Mutations in a minibinder against a putative thioesterase

The target, a putative thioesterase from Alphaproteobacteria: MLHFGDCYISGTAYYPAYLNLLNGVIEEFWSAIGYPWHEIIWKERWGTPTVHLTCDFSKPSLFGEKLTFELTVTRVGKSSMTVEHVVLCDGEHRWSGKQVLAASWLDKHTSMPWPDDVTAKLMSFLPDDPAE

The starting design, a minibinder of 90 residues: SNTMKFELDLVELAMGLLETFQQYFGPGDEEVTRQFKKIMEENPGKNAMDVFEKLVKFLERAAAAKGDPEKTRRAVDAILNKPRKARLNN

The two are predicted to dock like this:
Amino acid sequence: MLHFGDCYISGTAYYPAYLNLLNGVIEEFWSAIGYPWHEIIWKERWGTPTVHLTCDFSKPSLFGEKLTFELTVTRVGKSSMTVEHVVLCDGEHRWSGKQVLAASWLDKHTSMPWPDDVTAKLMSFLPDDPAE
Amino acid sequence: SNTMKFELDLVELAMGLLETFQQYFGPGDEEVTRQFKKIMEENPGKNAMDVFEKLVKFLERAAAAKGDPEKTRRAVDAILNKPRKARLNN
């Protein structure tokens, strides 16, 4: 669960709509890598709440724009992962963020390790893997 | 690189807020729809977060005006928390 005190949106007031943008990107990330988030939530009963989020805004985004979110997986732990976001409009930087997601059982709100197949998939997205 | 790219259209995201409202109160309230779109049309090039705040506050008031406090609470929670679909840019 994201706590307001742990959420840092530099230079801008906190708005729930920013969280909806990130949730949409995270949902599509899971679907794109083979794990439809809605099926995991409904059938397997685990999810990936955000446990830390830092955002830095360079320029305000303007209504009418289309934004590109560039997502990079930068760390994979036993029960967590870190993603970094760079948000562009027509190649111009708008904001960036660092987000830590934790694997959690939804019904009991308790931490869990990534399933092994999930760990392997997430590891494949780490940049510049020297072991490979 | 292993960077994934997703596109979000801010106008489509805003329309998603209205769609969520309509899931709770029906699509037939033409005045709410007209006023929502008017806010969007009057604010091109404005700070997007300010426009989203106006749109959300408008929908909160419109939901409250329906006179069902529990349904209003559920609708507002959905409007604030429902993810919008990003498109993977291949």
């Amino acid at each position: 669960m994201l706590h307001f005190g742990d959420c840092y949106i530099s230079g801008t007031a906190y708005y729930p709509a920013y969280l909806n943008l990130l949730n949409g990107v995270i949902e599509e990330f899971w679907s794109a890598i083979g794990y439809p988030w809605h099926e995991i939530i409904w059938k397997e009963r685990w999810g990936t709440p955000t446990v830390h989020l830092t955002c830095d805004f360079s320029k305000p985004s303007l209504f009418g724009e289309k934004l590109t979110f560039e997502l990079t997986v930068t760390r994979v732990g036993k029960s967590s992962m870190t993603v970094e976001h760079v948000v562009l409009c027509d190649g111009e930087h708008r904001w960036s963020g660092k987000q830590v997601l934790a694997a959690s059982w939804l019904d009991k709100h308790t931490s869990m390790p990534w399933p092994d197949d999930v760990t392997a998939k997430l590891m494949s997205f780490l940049p510049d893997d020297p072991a490979e | 690189s292993n960077t994934m790219k997703f596109e979000l259209d801010l106008v489509e995201l805003a329309m998603g807020l209205l769609e969520t409202f309509q899931q709770y109160f029906g699509p037939g309230d033409e005045e709410v729809t007209r006023q929502f779109k008017k806010i969007m049309e009057e604010n091109p090039g404005k700070n997007a977060m300010d426009v989203f705040e106006k749109l959300v506050k408008f929908l909160e008031r419109a939901a409250a005006a329906k006179g069902d406090p529990e349904k209003t609470r559920r609708a507002v929670d959905a409007i604030l928390n429902k993810p919008r679909k990003a498109r993977l840019n291949n």

The site has three parts. The target's strand from K66 to T72 pairs with the binder's strand through backbone hydrogen bonds. Beside it, a target helix offers the nonpolar side chains of L21, V25, F29 and I33. Finally, a target loop presents F63 to the binder's first three helices and the loop joining the second to the third.

Every structure and binding outcome here is predicted by computation rather than measured. Each design is compared with the parent, the best design up to that point. Mutations are always in the binder, and target residues are identified as such.

If V51I is introduced into the starting design, binding is predicted to weaken. Position 51, in the third helix, rests against target F63 as either valine or isoleucine. Since the contact persists, the cause is uncertain, but the space beside the ring may be too tight for an extra carbon. Valine stays.

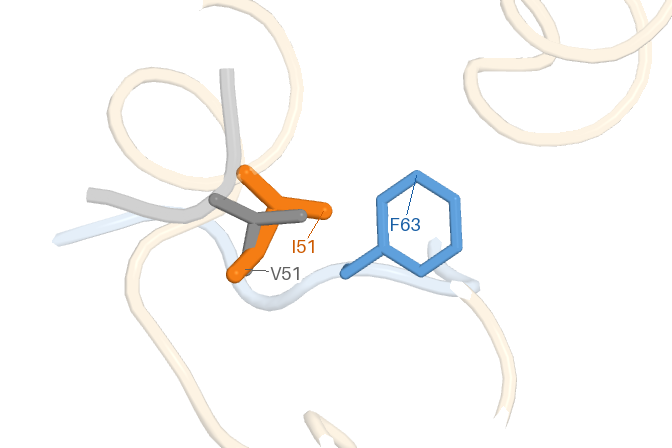
V51I beside target F63, with the old side chain in gray, the new one in orange and the target in blue. The close-ups each come from a single predicted structure, whose polar contacts are dashed; some don't hold up in repeat predictions, and the text doesn't count them.

The G45S variant's engagement with the target likely fades. In the loop after the second helix, G45 makes a backbone hydrogen bond with target F63. Serine loses it and only grazes target L62, although binder L10 and L55 gain contact with target F63. Glycine allows backbone angles that other residues find costly, and this loop may need them. Glycine stays.

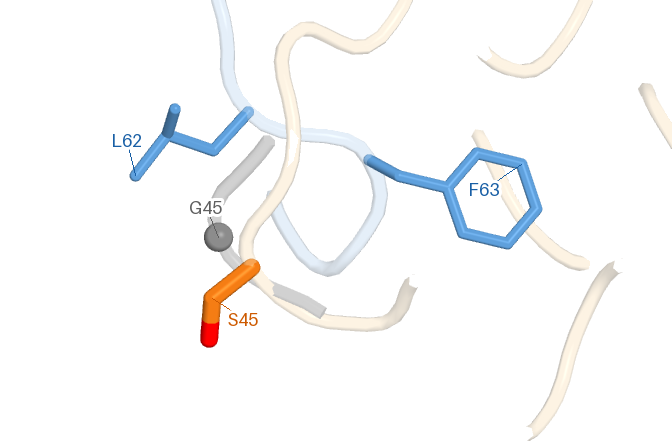
G45S with target L62 and F63.

K85H makes no real difference to predicted binding. Neither lysine nor histidine at this position in the binder's tail holds a lasting contact with the target, which fits the result. Binder M49 picks up target L21 without evident benefit, and the parent is unchanged.

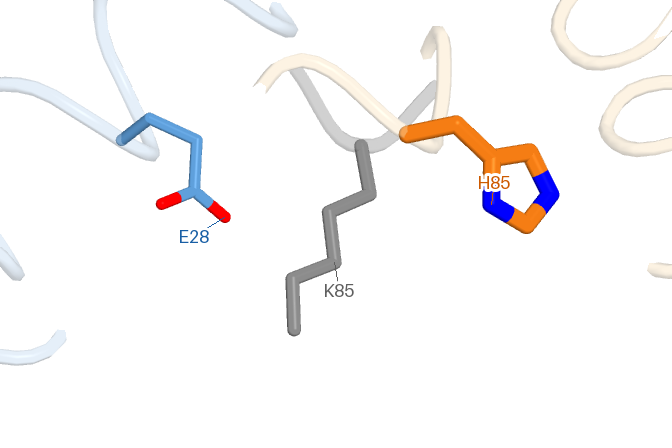
K85H with target E28.

Carrying K5R, the binder is expected to bind like the parent. On the binder's strand, lysine and arginine both lie against target E70 and form a salt bridge, a pairing of opposite charges. Either positive side chain seems to serve, and lysine is retained.

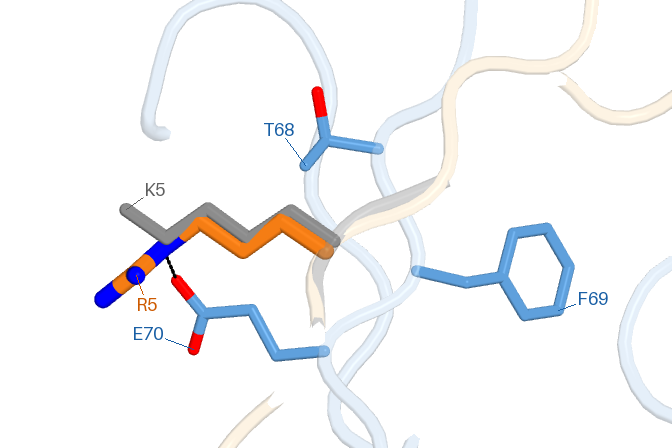
K5R with target T68, F69 and E70.

The model suggests that E53R + R84L leaves affinity about where it was. In the third helix, arginine reaches target Y15, whereas glutamate has no stable partner. In the tail, R84 brushes target N20 and G24, and leucine does likewise while also skimming target L21. These contacts appear peripheral, and neither mutation is kept.

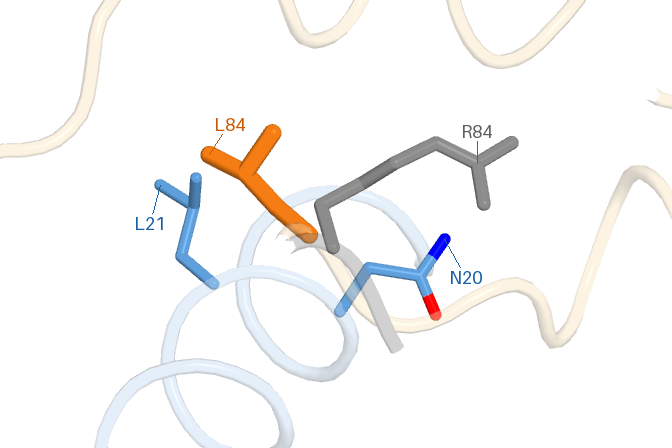
R84L with target N20 and L21.

D9Q leaves the design a weaker binder in the prediction. Both side chains, at the end of the strand, lie against target K66, and binder E7 gains a salt bridge to that lysine. The contacts alone do not explain the decline, though losing a negative charge beside a positive one may contribute. Aspartate stays.

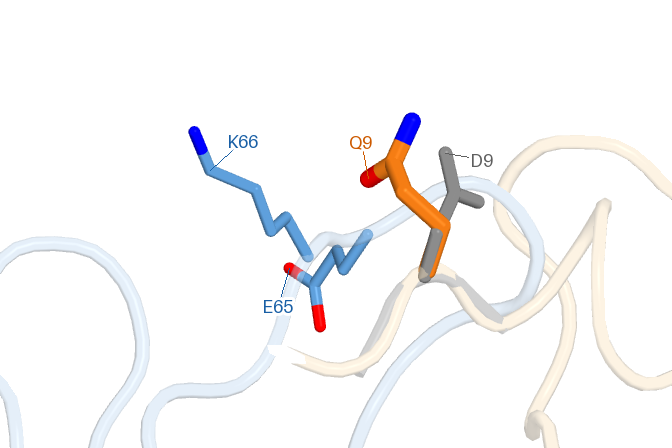
D9Q with target E65 and K66.

If L8I + N89I is introduced, binding is expected to improve. On the strand, I8 keeps leucine's backbone hydrogen bond to target L67 and its packing with target L21 and F69, but gives up target V25. At the tail's end, I89 lightly touches target T68, where asparagine has no lasting contact. Binder E7 and V11 also gain contact with target K66 and G64, respectively. Isoleucine branches close to the backbone and favors strands, which may help, but neither mutation can be credited alone. This design becomes the parent.

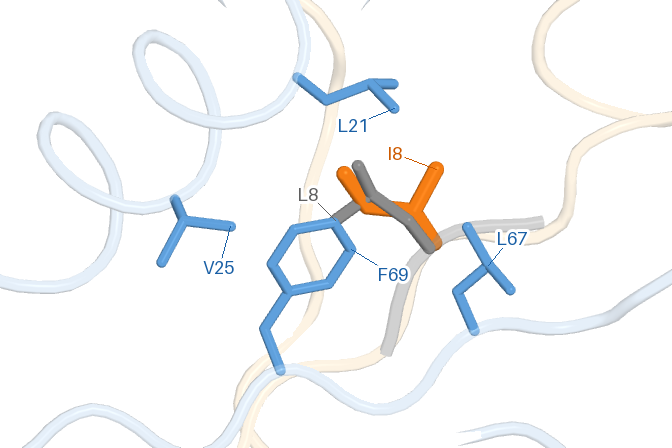
L8I with target L21, V25, L67 and F69.

The T3D + I89S variant's modelled grip on the target loosens. Just before the strand, T3 rests on target E70 and hydrogen bonds to target T72. Aspartate keeps the bond but puts a negative charge beside that glutamate. Serine loses the light touch on target T68, and binder E7, F52 and P83 each lose a contact. Repulsion is a plausible contributor, though the two mutations cannot be separated. Both are dropped.

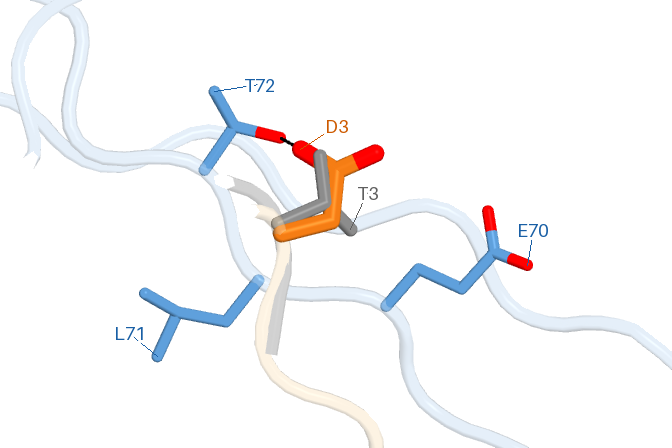
T3D with target E70, L71 and T72.

P44L makes the design bind better, according to the prediction. Proline, in the loop after the second helix, hardly reaches target F63, while leucine packs against it. Covering more of the aromatic ring with a nonpolar side chain probably outweighs the contacts that binder R84 loses with target N20 and L21. The parent now carries L8I + P44L + N89I.

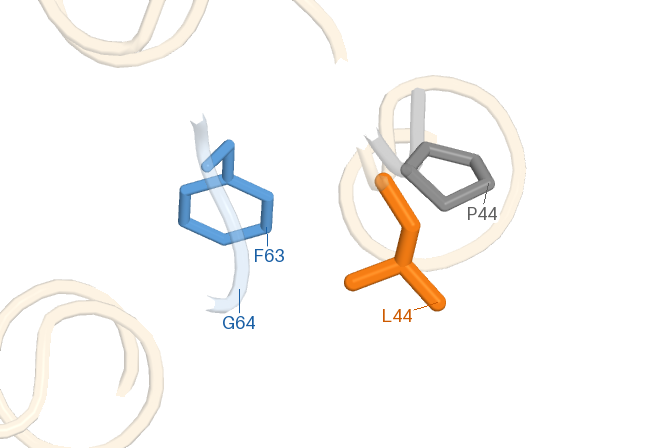
P44L with target F63 and G64.

Carrying G45Y + F52Q, the binder is predicted to bind worse than the parent. Tyrosine preserves the backbone hydrogen bond to target F63 and adds contact with target G64. In the third helix, glutamine gives up phenylalanine's packing on target F63. The cost could come from that lost aromatic contact, from replacing a flexible glycine as in G45S, or from both. The pair is set aside.

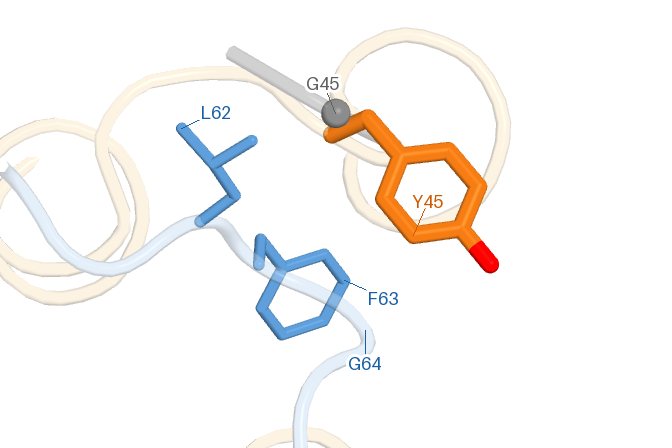
G45Y with target L62, F63 and G64.

The model suggests that A86T leaves affinity roughly unchanged. In the tail, alanine sits on target V25, and threonine also reaches target G24 and E28. Touching more residues need not mean binding more tightly, and alanine stays.

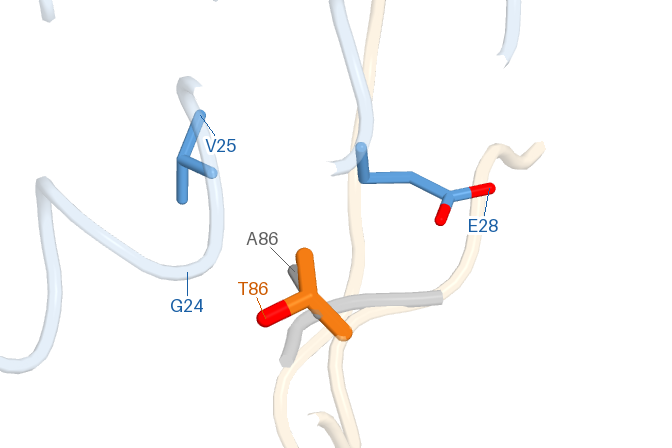
A86T with target G24, V25 and E28.

F6I leaves the design a far weaker predicted binder. From the middle of the strand, phenylalanine contacts target V25, E28, F29 and L71. Isoleucine keeps the backbone hydrogen bond to target F69 but no longer reaches target F29 or L71, and the contacts of binder M4 and A86 shift. The large ring apparently fills a space between the target's helix and strand that a smaller nonpolar group cannot. Phenylalanine stays.

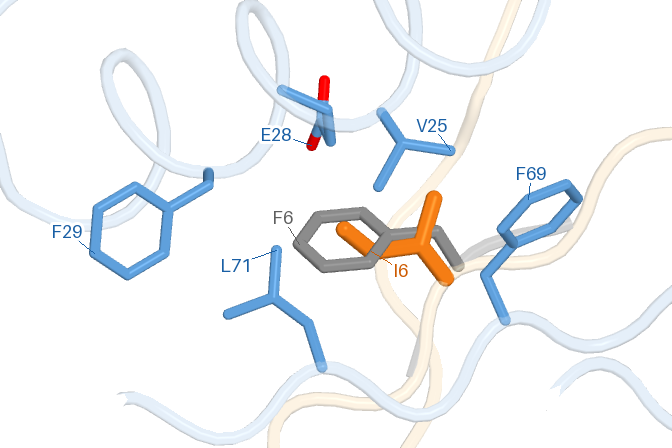
F6I with target V25, E28, F29, F69 and L71.

If V11I + L80K is introduced, computed binding stays about the same. In the first helix, isoleucine meets target F63 and G64 just as valine does. In the fourth, a glancing contact with target N20 becomes a hydrogen bond through the backbone of K80. Binder L55 and R84 also gain contacts, but there is no net advantage and the parent stands.

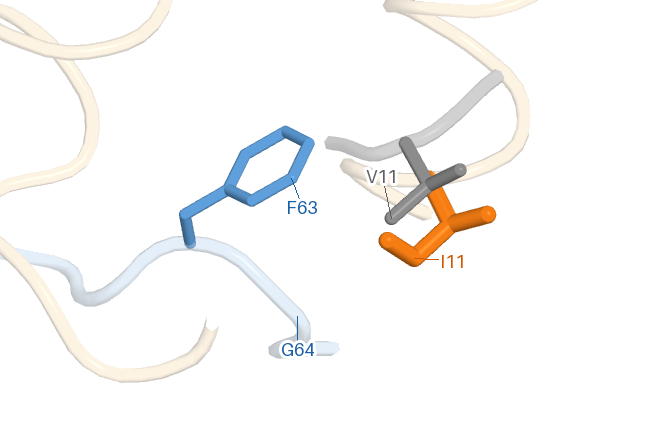
V11I with target F63 and G64.

The F6R + P83N variant's predicted engagement with the target weakens. Arginine keeps the strand pairing and forms a salt bridge with target E28, but loses target V25, F29 and L71, while binder M4 loses target I33 and F125. In the tail, asparagine keeps proline's contact with target N23 and adds a hydrogen bond. Read alongside F6I, this suggests that the new polar bonds cannot replace the ring's packing. Neither mutation is kept.

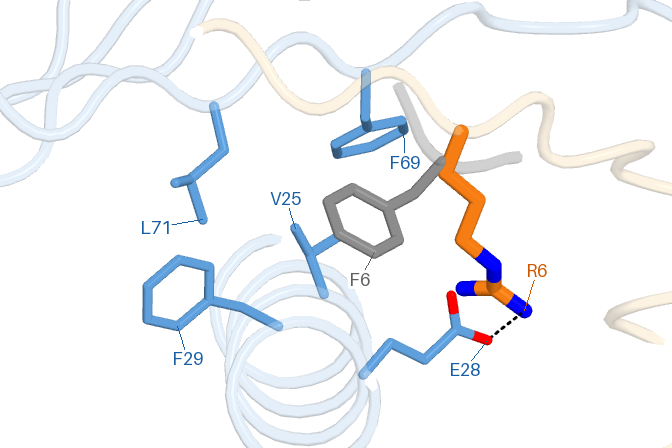
F6R with target V25, E28, F29, F69 and L71.

M4W + V51E makes modelled binding far worse. On the strand, tryptophan retains methionine's contacts with target F29, I33 and F125 and its backbone bond to target L71. It also reaches target V73, while binder T3 loses target E70. Glutamate, like valine, lies against target F63. Burying a charge there is probably costly, and V51I already marks the position as sensitive, but tryptophan's bulk may share the blame. Both are dropped.

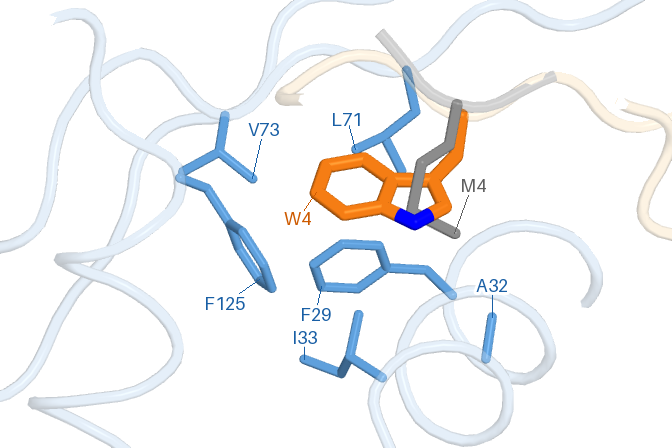
M4W with target F29, A32, I33, L71, V73 and F125.

Carrying A86K, the binder is expected to bind less well than the parent. Lysine gives up alanine's contact with target V25 without finding another, and nearby binder P83 loses target N23. Since threonine is tolerated, a long, charged side chain seems the poor match for this nonpolar spot. Alanine stays.

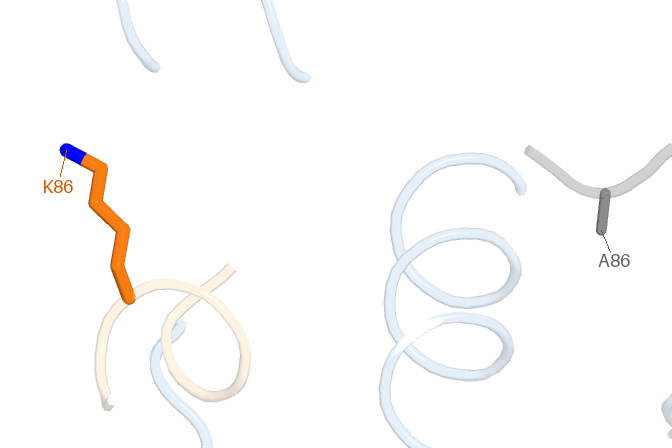
A86K, with the old binder laid onto the new pose and no target residue close enough to draw.

The model suggests that T3K + M49F leaves affinity much as before. Lysine trades threonine's hydrogen bond to target T72 for a salt bridge with target E70. In the third helix, phenylalanine keeps methionine's contacts with target A17 and Y18 and adds target L21. The mutations may each be neutral or may cancel, and the parent stands.

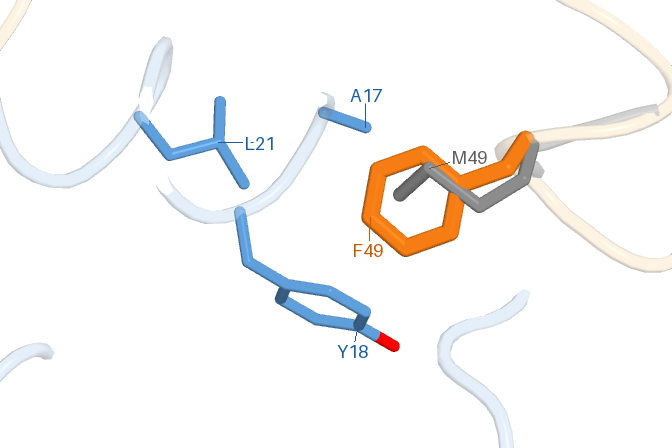
M49F with target A17, Y18 and L21.

L10F leaves the design about as good a binder in the prediction. At the start of the first helix, both residues contact target E65 and L67 and make a backbone hydrogen bond to the former. The ring adds target L21, S61 and F63, but binder V11, A48 and P83 lose contacts, perhaps offsetting the gain. Leucine stays.

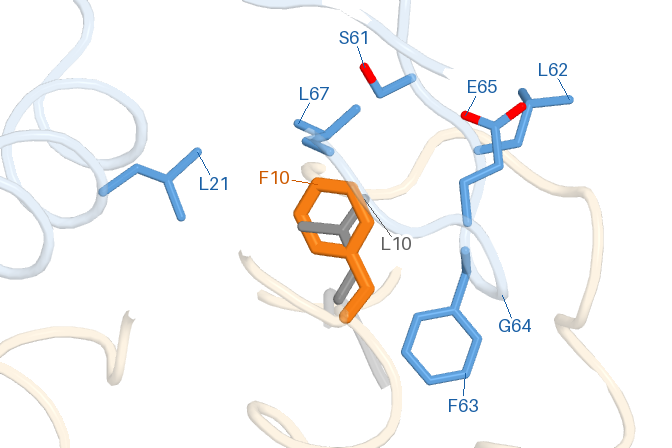
L10F with target L21, S61 through E65, and L67.

If A86V is introduced, predicted binding holds about steady. Like threonine, valine adds target G24 and E28 to alanine's contact with target V25. Compact side chains appear interchangeable here, and alanine is retained.

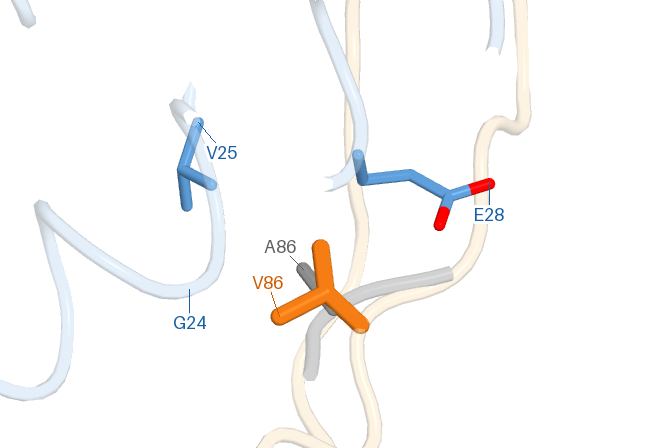
A86V with target G24, V25 and E28.

The best design overall carries L8I + P44L + N89I. It is predicted to bind far better than the start, and its interface is modelled with confidence.

Its sequence: SNTMKFEIDLVELAMGLLETFQQYFGPGDEEVTRQFKKIMEENLGKNAMDVFEKLVKFLERAAAAKGDPEKTRRAVDAILNKPRKARLIN

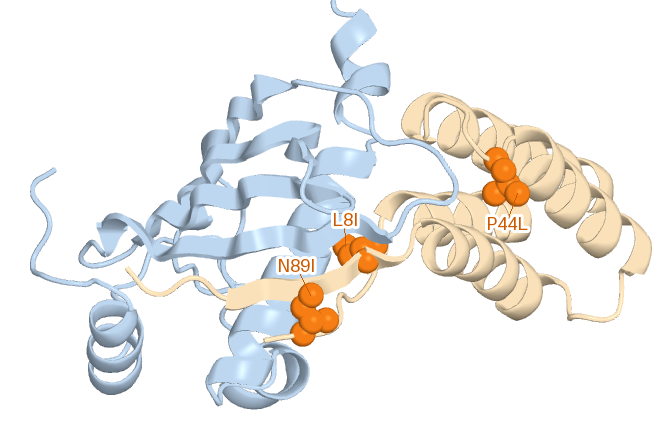
The whole final complex, with the target in pale blue, the binder in pale orange and the side chains changed by L8I + P44L + N89I as orange spheres.

Against this target, the predictions favor a binder strand that pairs with the target's strand through positions 4, 6 and 8 and turns nonpolar side chains toward the neighboring helix. Phenylalanine is preferred at 6, flanked in the best design by methionine at 4 and isoleucine at 8, although the gain with I8 is inseparable from I89. Nearby charges are best kept complementary: lysine or arginine at 5 for target E70, aspartate at 9 beside target K66, and probably no acid at 3.

The predictions also favor a close, nonpolar enclosure for target F63, with leucine at 44, valine at 51 and probably phenylalanine at 52, plus glycine at 45 where the backbones meet. The tail is more forgiving, provided position 86 stays compact. The changes they argue against are removing the ring at 6, adding a side chain at 45, adding bulk or probably charge at 51, and placing a long, charged residue at 86.